The target was a bacterial DUF1667 domain-containing protein: MRKEITCIGCPMGCRMTAEVEDGKILSVEGYSCNVGKKYAQEELTVPKRMVTSLVHVRGSSRPLPVRTSAPIEKSKIFDCLREIRACEITPPVKIGDVIISRVCGTQADIVATREVF

The starting binder was a nanobody, numbered sequentially here like the target: EVQLVESGGGVVQPGGSLRLSCAASGFELYEYFLYWYRQAAGIERELIASIDSFNFTHYVDSVKGRFTISRDNSENTMYLQMNSLRAEDTGLYYCAAESVDGYIYEDDDPVDYWGQGTLVTVSS

Predicted structure:
């Protein structure tokens, strides 16, 4: 799929053309500098990030660190954090244990990064 | 050189307020889970507040509603706002940082960096 964008990252305002498939850039043409290239990558991709957070532990004031098992869409981060904040775990938990399966309907789980008894 | 340096401790009357600061150098605070601990005389250091990289916070029951942990990533500094202080809040306050990517569980203390502590005394 071809898309045209205009870079707003610098005063030149380069017009660029990109080939995009499944939220990934296959190629980009028309940029004059790395700013334009970076701008196209950020505008045309579905940004995904690993999420790390702390989850409540029943019977303890020390929370347990957790993370997503894979990057999730940036637009879902707030909803992911809401699910984590609503969650309370009961020990024991081992490193890698799934705390929340398929968080926010994604393919990612929330997994423990520390052990607790 | 990697350091956490606390400041803002002092003597305050019951019901008073203090704001502690924890300034980091040599690393970026946004890459860490951040904690405040306190230690009263003769007692083991206790975790009292934590904040993750998305500013979600957790508190021990004895400080909920009175203490607020926060961070300012542009100043690379974490804070503890302490209100409605009580005599039992007297102690040495430490800031601490734990890497968000810390999968290694080879000891009982996951903290990567500790501050040296700042003293808070609550007395009439």
């Amino acid at each position: 799929m071809r898309k045209e964008i205009t870079c707003i990252g610098c005063p030149m305002g380069c017009r660029m053309t990109a080939e995009v498939e499944d939220g990934k850039i296959l190629s980009v043409e028309g940029y004059s500098c790395n700013v334009g290239k970076k701008y196209a990558q950020e505008e045309l991709t579905v940004p995904k990030r690993m999420v790390t957070s702390l989850v409540h532990v029943r019977g303890s004031s020390r929370p347990l660190p957790v993370r997503t098992s894979a990057p999730i869409e940036k637009s879902k981060i707030f909803d992911c954090l809401r699910e984590i904040r609503a969650c309370e775990i009961t020990p024991p938990v081992k490193i890698g244990d799934v705390i929340i399966s398929r968080v926010c309907g994604t393919q990612a789980d929330i997994v423990a990064t520390r052990e607790v008894f | 050189e990697v350091q956490l340096v606390e400041s803002g401790g002092g003597v305050v009357q019951p019901g008073g307020s203090l704001r502690l600061s924890c300034a980091a150098s040599g690393f970026e605070l946004y890459e860490y889970f951040l904690y405040w601990y306190r230690q009263a005389a003769g007692i083991e250091r206790e975790l009292i507040a934590s904040i993750d990289s998305f500013n979600f916070t957790h508190y021990v029951d004895s400080v909920k509603g009175r203490f607020t942990i926060s961070r300012d990533n542009s100043e690379n500094t974490m804070y503890l706002q302490m209100n409605s202080l009580r005599a039992e809040d007297t102690g040495l306050y430490y800031c601490a940082a734990e890497s968000v990517d810390g999968y290694i569980y080879e000891d009982d203390d996951p903290v990567d960096y500790w501050g040296q502590g700042t003293l808070v005394t609550v007395s009439s």

The site centred on the target's T52–V55 strand, flanked by helical I77, L81 and R85 and by the arginines R62, R67 and R114. The binder's CDR1 and CDR2 covered the strand, and CDR3 reached toward target I95 and R114. All structures and binding changes were computed, and none was checked by measurement.

The first round, S53G in CDR2, was predicted to improve binding. The serine had only grazed target T52, and glycine made no lasting contact, but binder S50 now rested against target P63. Glycine may have let the loop settle differently. The mutation was kept, and each later round likewise built on the best design so far.

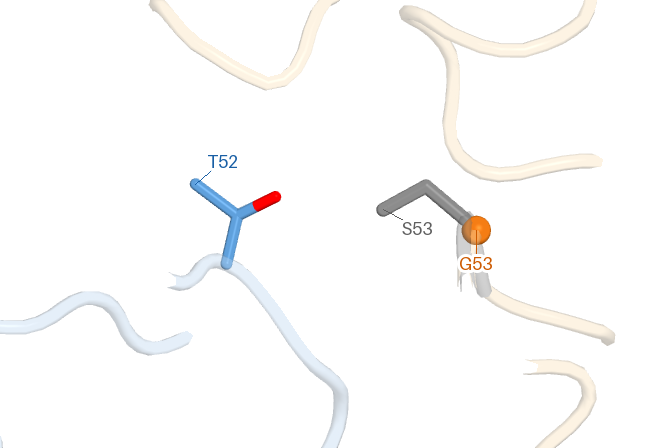
S53G is shown beside target T52, with the old side chain gray, the new one orange and target residues blue. These views use one predicted model apiece and draw its polar contacts as dashes; the description keeps to bonds found in a majority of the models.

Round two combined H58L in CDR2 with I104Y in CDR3, and predicted affinity rose. Leucine still packed against target H56 and P63, although the histidine's hydrogen bond to H56 and contact with L54 disappeared. Position 104, previously unengaged, formed backbone hydrogen bonds with target T113 and E115, while binder D101 and Y103 engaged target R67. Both mutations were retained, and neither could be credited alone.

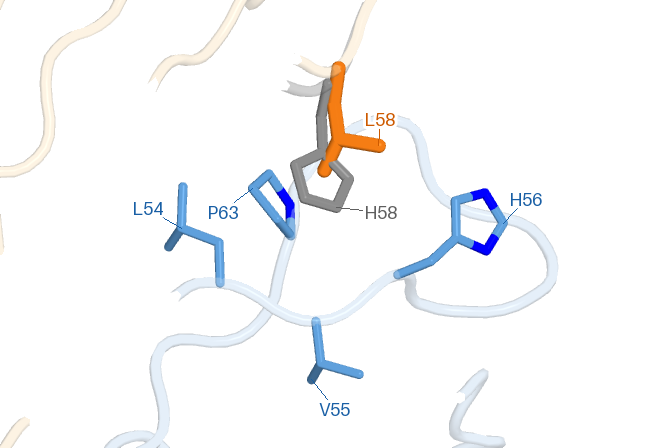
H58L is shown with target L54, V55, H56 and P63.

In round three, P110D in CDR3 was predicted to be very harmful and was discarded. Aspartate added a salt bridge to the existing contact with target R114, but binder D101 and Y103 let go of target R67, and binder Y104 lost its backbone bond to target T113. The new charge probably rearranged the loop at a cost greater than its benefit.

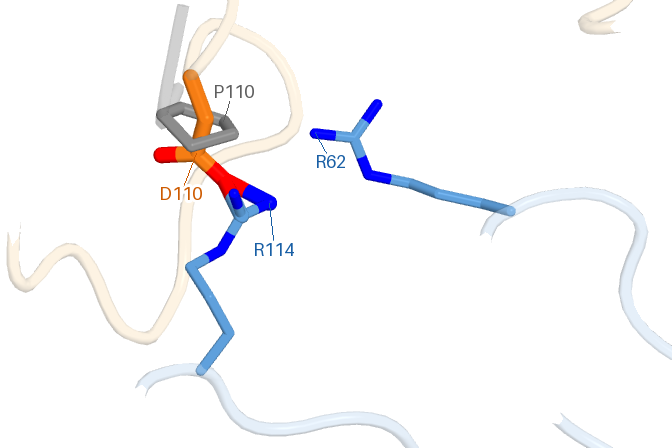
P110D is shown with target R62 and R114.

Round four, G53N in CDR2, gave a predicted gain and was adopted. Where glycine had offered no side chain, asparagine hydrogen-bonded to target T52, although binder D101 lost its salt bridge with target R67. The amide apparently reached a partner that the shorter, original serine had only brushed.

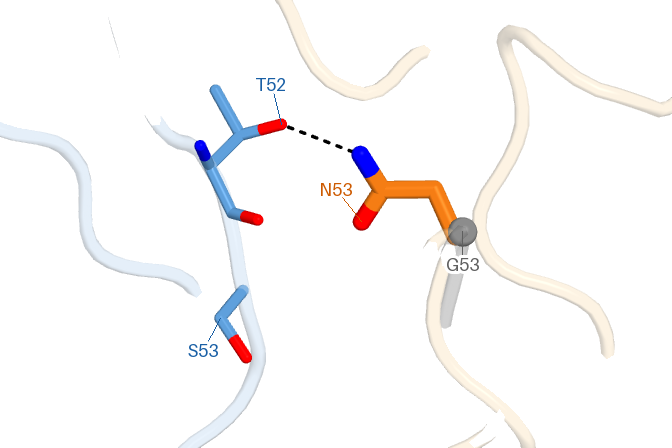
G53N is shown with target T52 and S53.

With E98D in CDR3, in round five, predicted affinity fell sharply, so glutamate stayed. It had lain at the edge of target R62, P65 and R114, whereas aspartate formed a salt bridge with R114. Meanwhile, binder D52 and F54 lost hydrogen bonds to target L54 and R85, respectively. The shorter acid may have reached its partner only by shifting the binder.

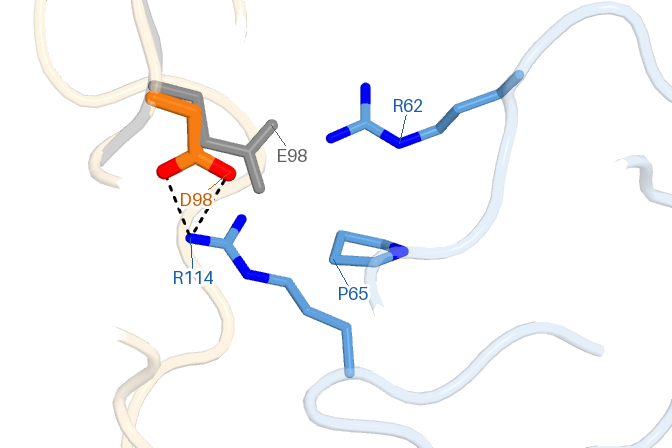
E98D is shown with target R62, P65 and R114.

Round six, V100A in CDR3, was predicted to be helpful and was carried forward. Valine's packing against target T52 gave way to a backbone hydrogen bond. Binder G102 and Y104 also bonded to target R67, and binder Y35 met target L54, suggesting that less bulk allowed a closer approach. The CDR2 bonds lost in round five were lost here too, so they alone could hardly explain that earlier result.

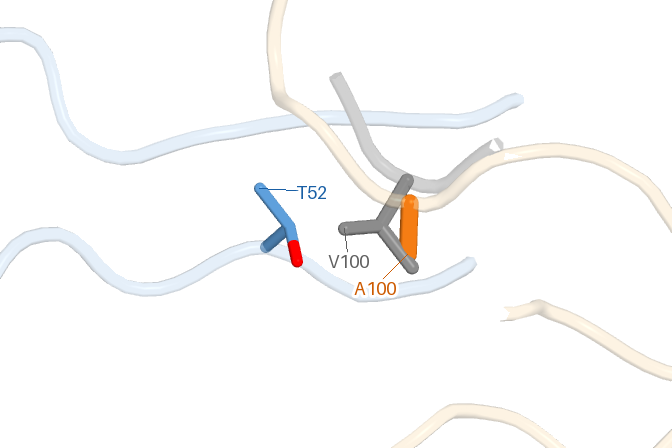
V100A is shown with target T52.

In round seven, Y103A in CDR3 was predicted to be harmless. Both residues merely skimmed target T113, so the ring seemed to contribute little by this stage. With nothing gained, tyrosine remained.

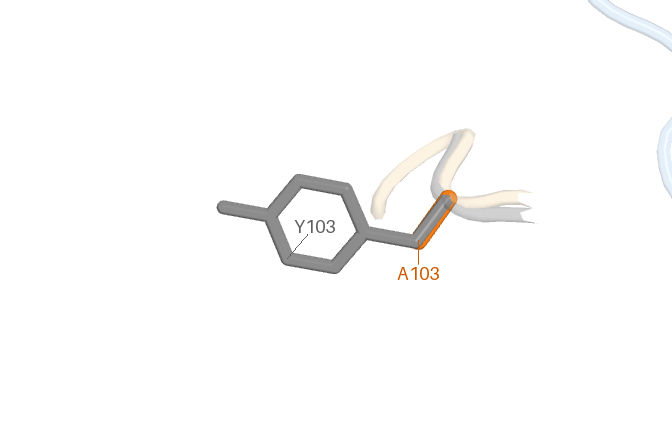
Y103A is shown with no target residue near enough to draw.

Round eight paired S50V in CDR2 with P110W in CDR3, and predicted affinity hardly moved. Valine sat more firmly against target P63, and tryptophan added target L64 and P65 to proline's contacts with R62 and R114. However, binder F33 lost target P65, and binder Y35 lost target L54 and P63. The new packing seemed simply to displace the old, and neither mutation was kept.

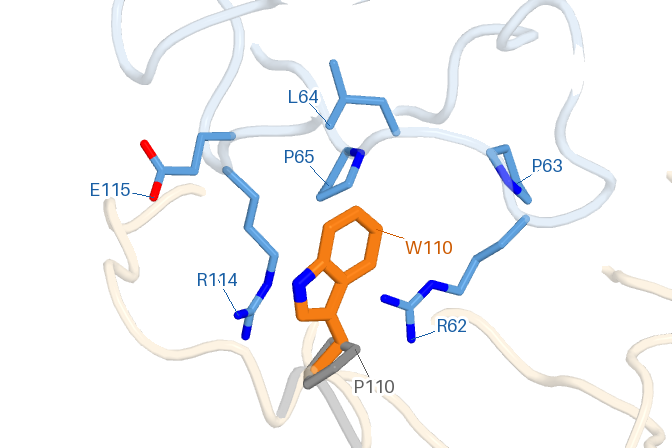
P110W is shown with target R62, P63, L64, P65, R114 and E115.

Round nine, F56W in CDR2, was predicted to improve binding and was retained. Phenylalanine had leaned on target R85, while the larger indole also covered target L54 and H56. Bridging the helix and the central strand plausibly outweighed the loss of contact between binder Y35 and target L54.

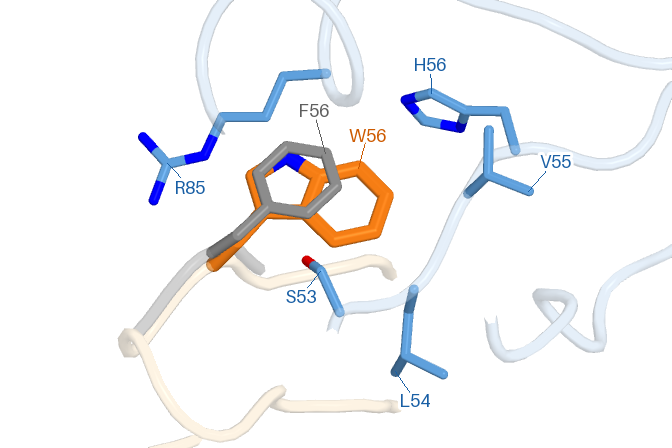
F56W is shown with target S53, L54, V55, H56 and R85.

In round ten, A100S and Y104N in CDR3 together brought a predicted loss and were dropped. Serine still hydrogen-bonded to target T52. Asparagine made a backbone bond to target T113, but gave up tyrosine's bond to R67 and its packing across R67, I95, G96 and T113. Binder E98, Y105 and E106 lost contacts as well. Removing the ring was a plausible cause, although the serine could not be excluded.

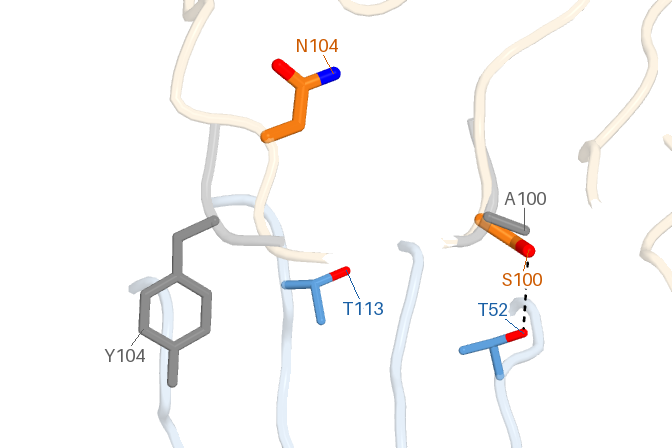
Y104N and A100S are shown with target T52 and T113, the old binder overlaid on the new pose.

Round eleven, E106D in CDR3, left predicted binding about the same and was not adopted. The shorter side chain largely withdrew from target I95, suggesting that this contact mattered little.

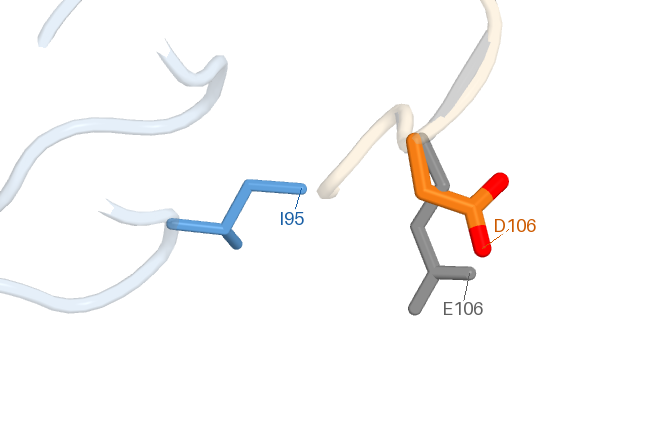
E106D is shown with target I95.

Round twelve joined Y35W in CDR1 with D52P in CDR2 and was predicted to impair binding severely. The tyrosine had rested on target P63, while the aspartate had hydrogen-bonded to target S53 and touched L54. The mutant could not be placed reliably, so its contacts were unknown. Tryptophan might have crowded the interface, or proline might have distorted the loop while removing a bond. Both were rejected.

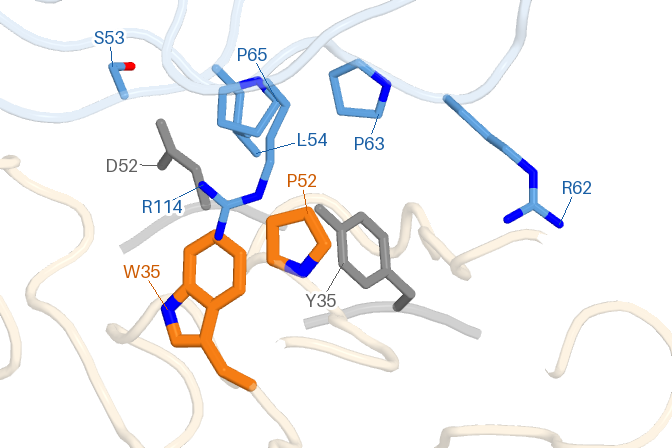
D52P and Y35W are shown with target S53, L54, R62, P63, P65 and R114.

In round thirteen, W56F and L58F in CDR2 were together predicted to be neutral. Position 56 released target L54, while position 58 added target L54 and V55 to its contacts with H56 and P63. One ring may have compensated for the other. Binder D52 regained its bond to the target backbone, but binder E98 and D107 lost salt bridges. The pair was set aside.

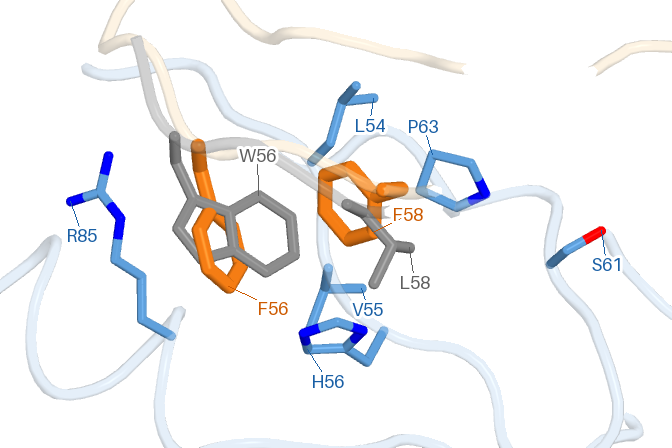
L58F and W56F are shown with target L54, V55, H56, S61, P63 and R85.

Round fourteen, D109W in CDR3, produced a large predicted loss and was discarded. Neither residue did more than graze target R114, so direct contacts did not explain the result. Binder D107 lost its salt bridge to that arginine and binder P110 left target R62, hinting that added bulk or lost charge had disturbed the loop.

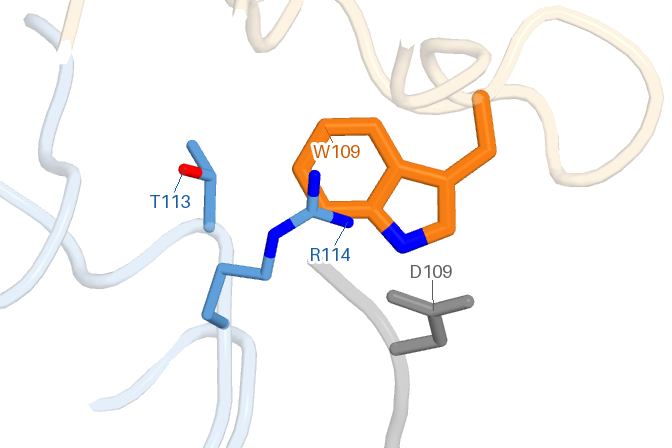
D109W is shown with target T113 and R114, the old binder overlaid on the new pose.

In round fifteen, W56T in CDR2 made predicted affinity fall steeply, and tryptophan stayed. Threonine still touched target R85 but no longer reached L54 or H56. Binder N53 also lost its bond to the backbone of target T52, and binder D107 its salt bridge with target R114. A small side chain apparently could not fill the space that either aromatic ring had occupied.

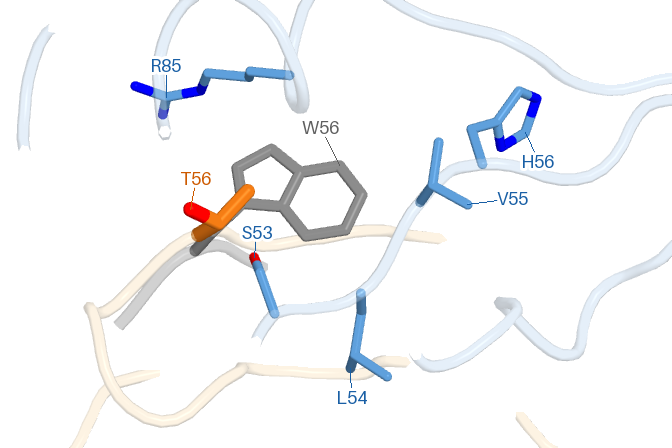
W56T is shown with target S53, L54, V55, H56 and R85.

The best design overall came from round nine, carried S53N, F56W, H58L, V100A and I104Y, and was predicted to bind far better than the start, with a confidently modelled interface: EVQLVESGGGVVQPGGSLRLSCAASGFELYEYFLYWYRQAAGIERELIASIDNFNWTLYVDSVKGRFTISRDNSENTMYLQMNSLRAEDTGLYYCAAESADGYYYEDDDPVDYWGQGTLVTVSS

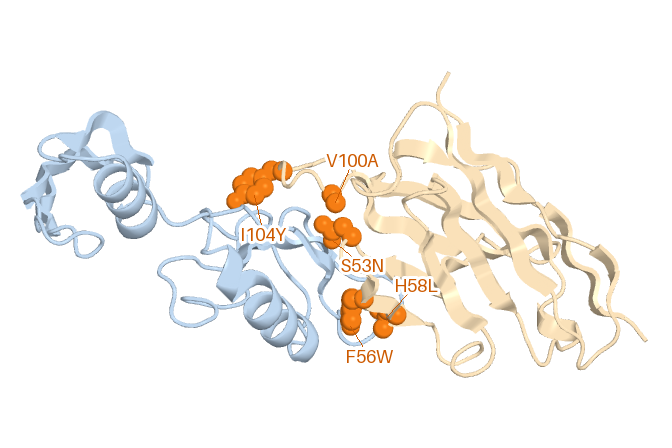
The final complex is shown with the target pale blue, the binder pale orange and the mutated side chains as orange spheres.

For this target, the predictions favored a binder with a large aromatic residue at 56 and a hydrophobic one at 58, together covering target L54, H56, P63 and R85. Binder F33 and F54, never varied, supplied neighboring packing. Beside target T52, the preference was for asparagine at 53 and a small alanine at 100, both making hydrogen bonds. In CDR3, the favored design laid tyrosine 104 across target R67 and I95 and paired binder E98 and D107 with the R62 and R114 patch, while positions 103 and 106 tolerated smaller residues. The predictions argued against threonine at 56, a shorter acid at 98, tryptophan at 109, aspartate at 110, and the pairs Y35W with D52P and A100S with Y104N. Even among so many arginines, a new salt bridge did not ensure a predicted gain.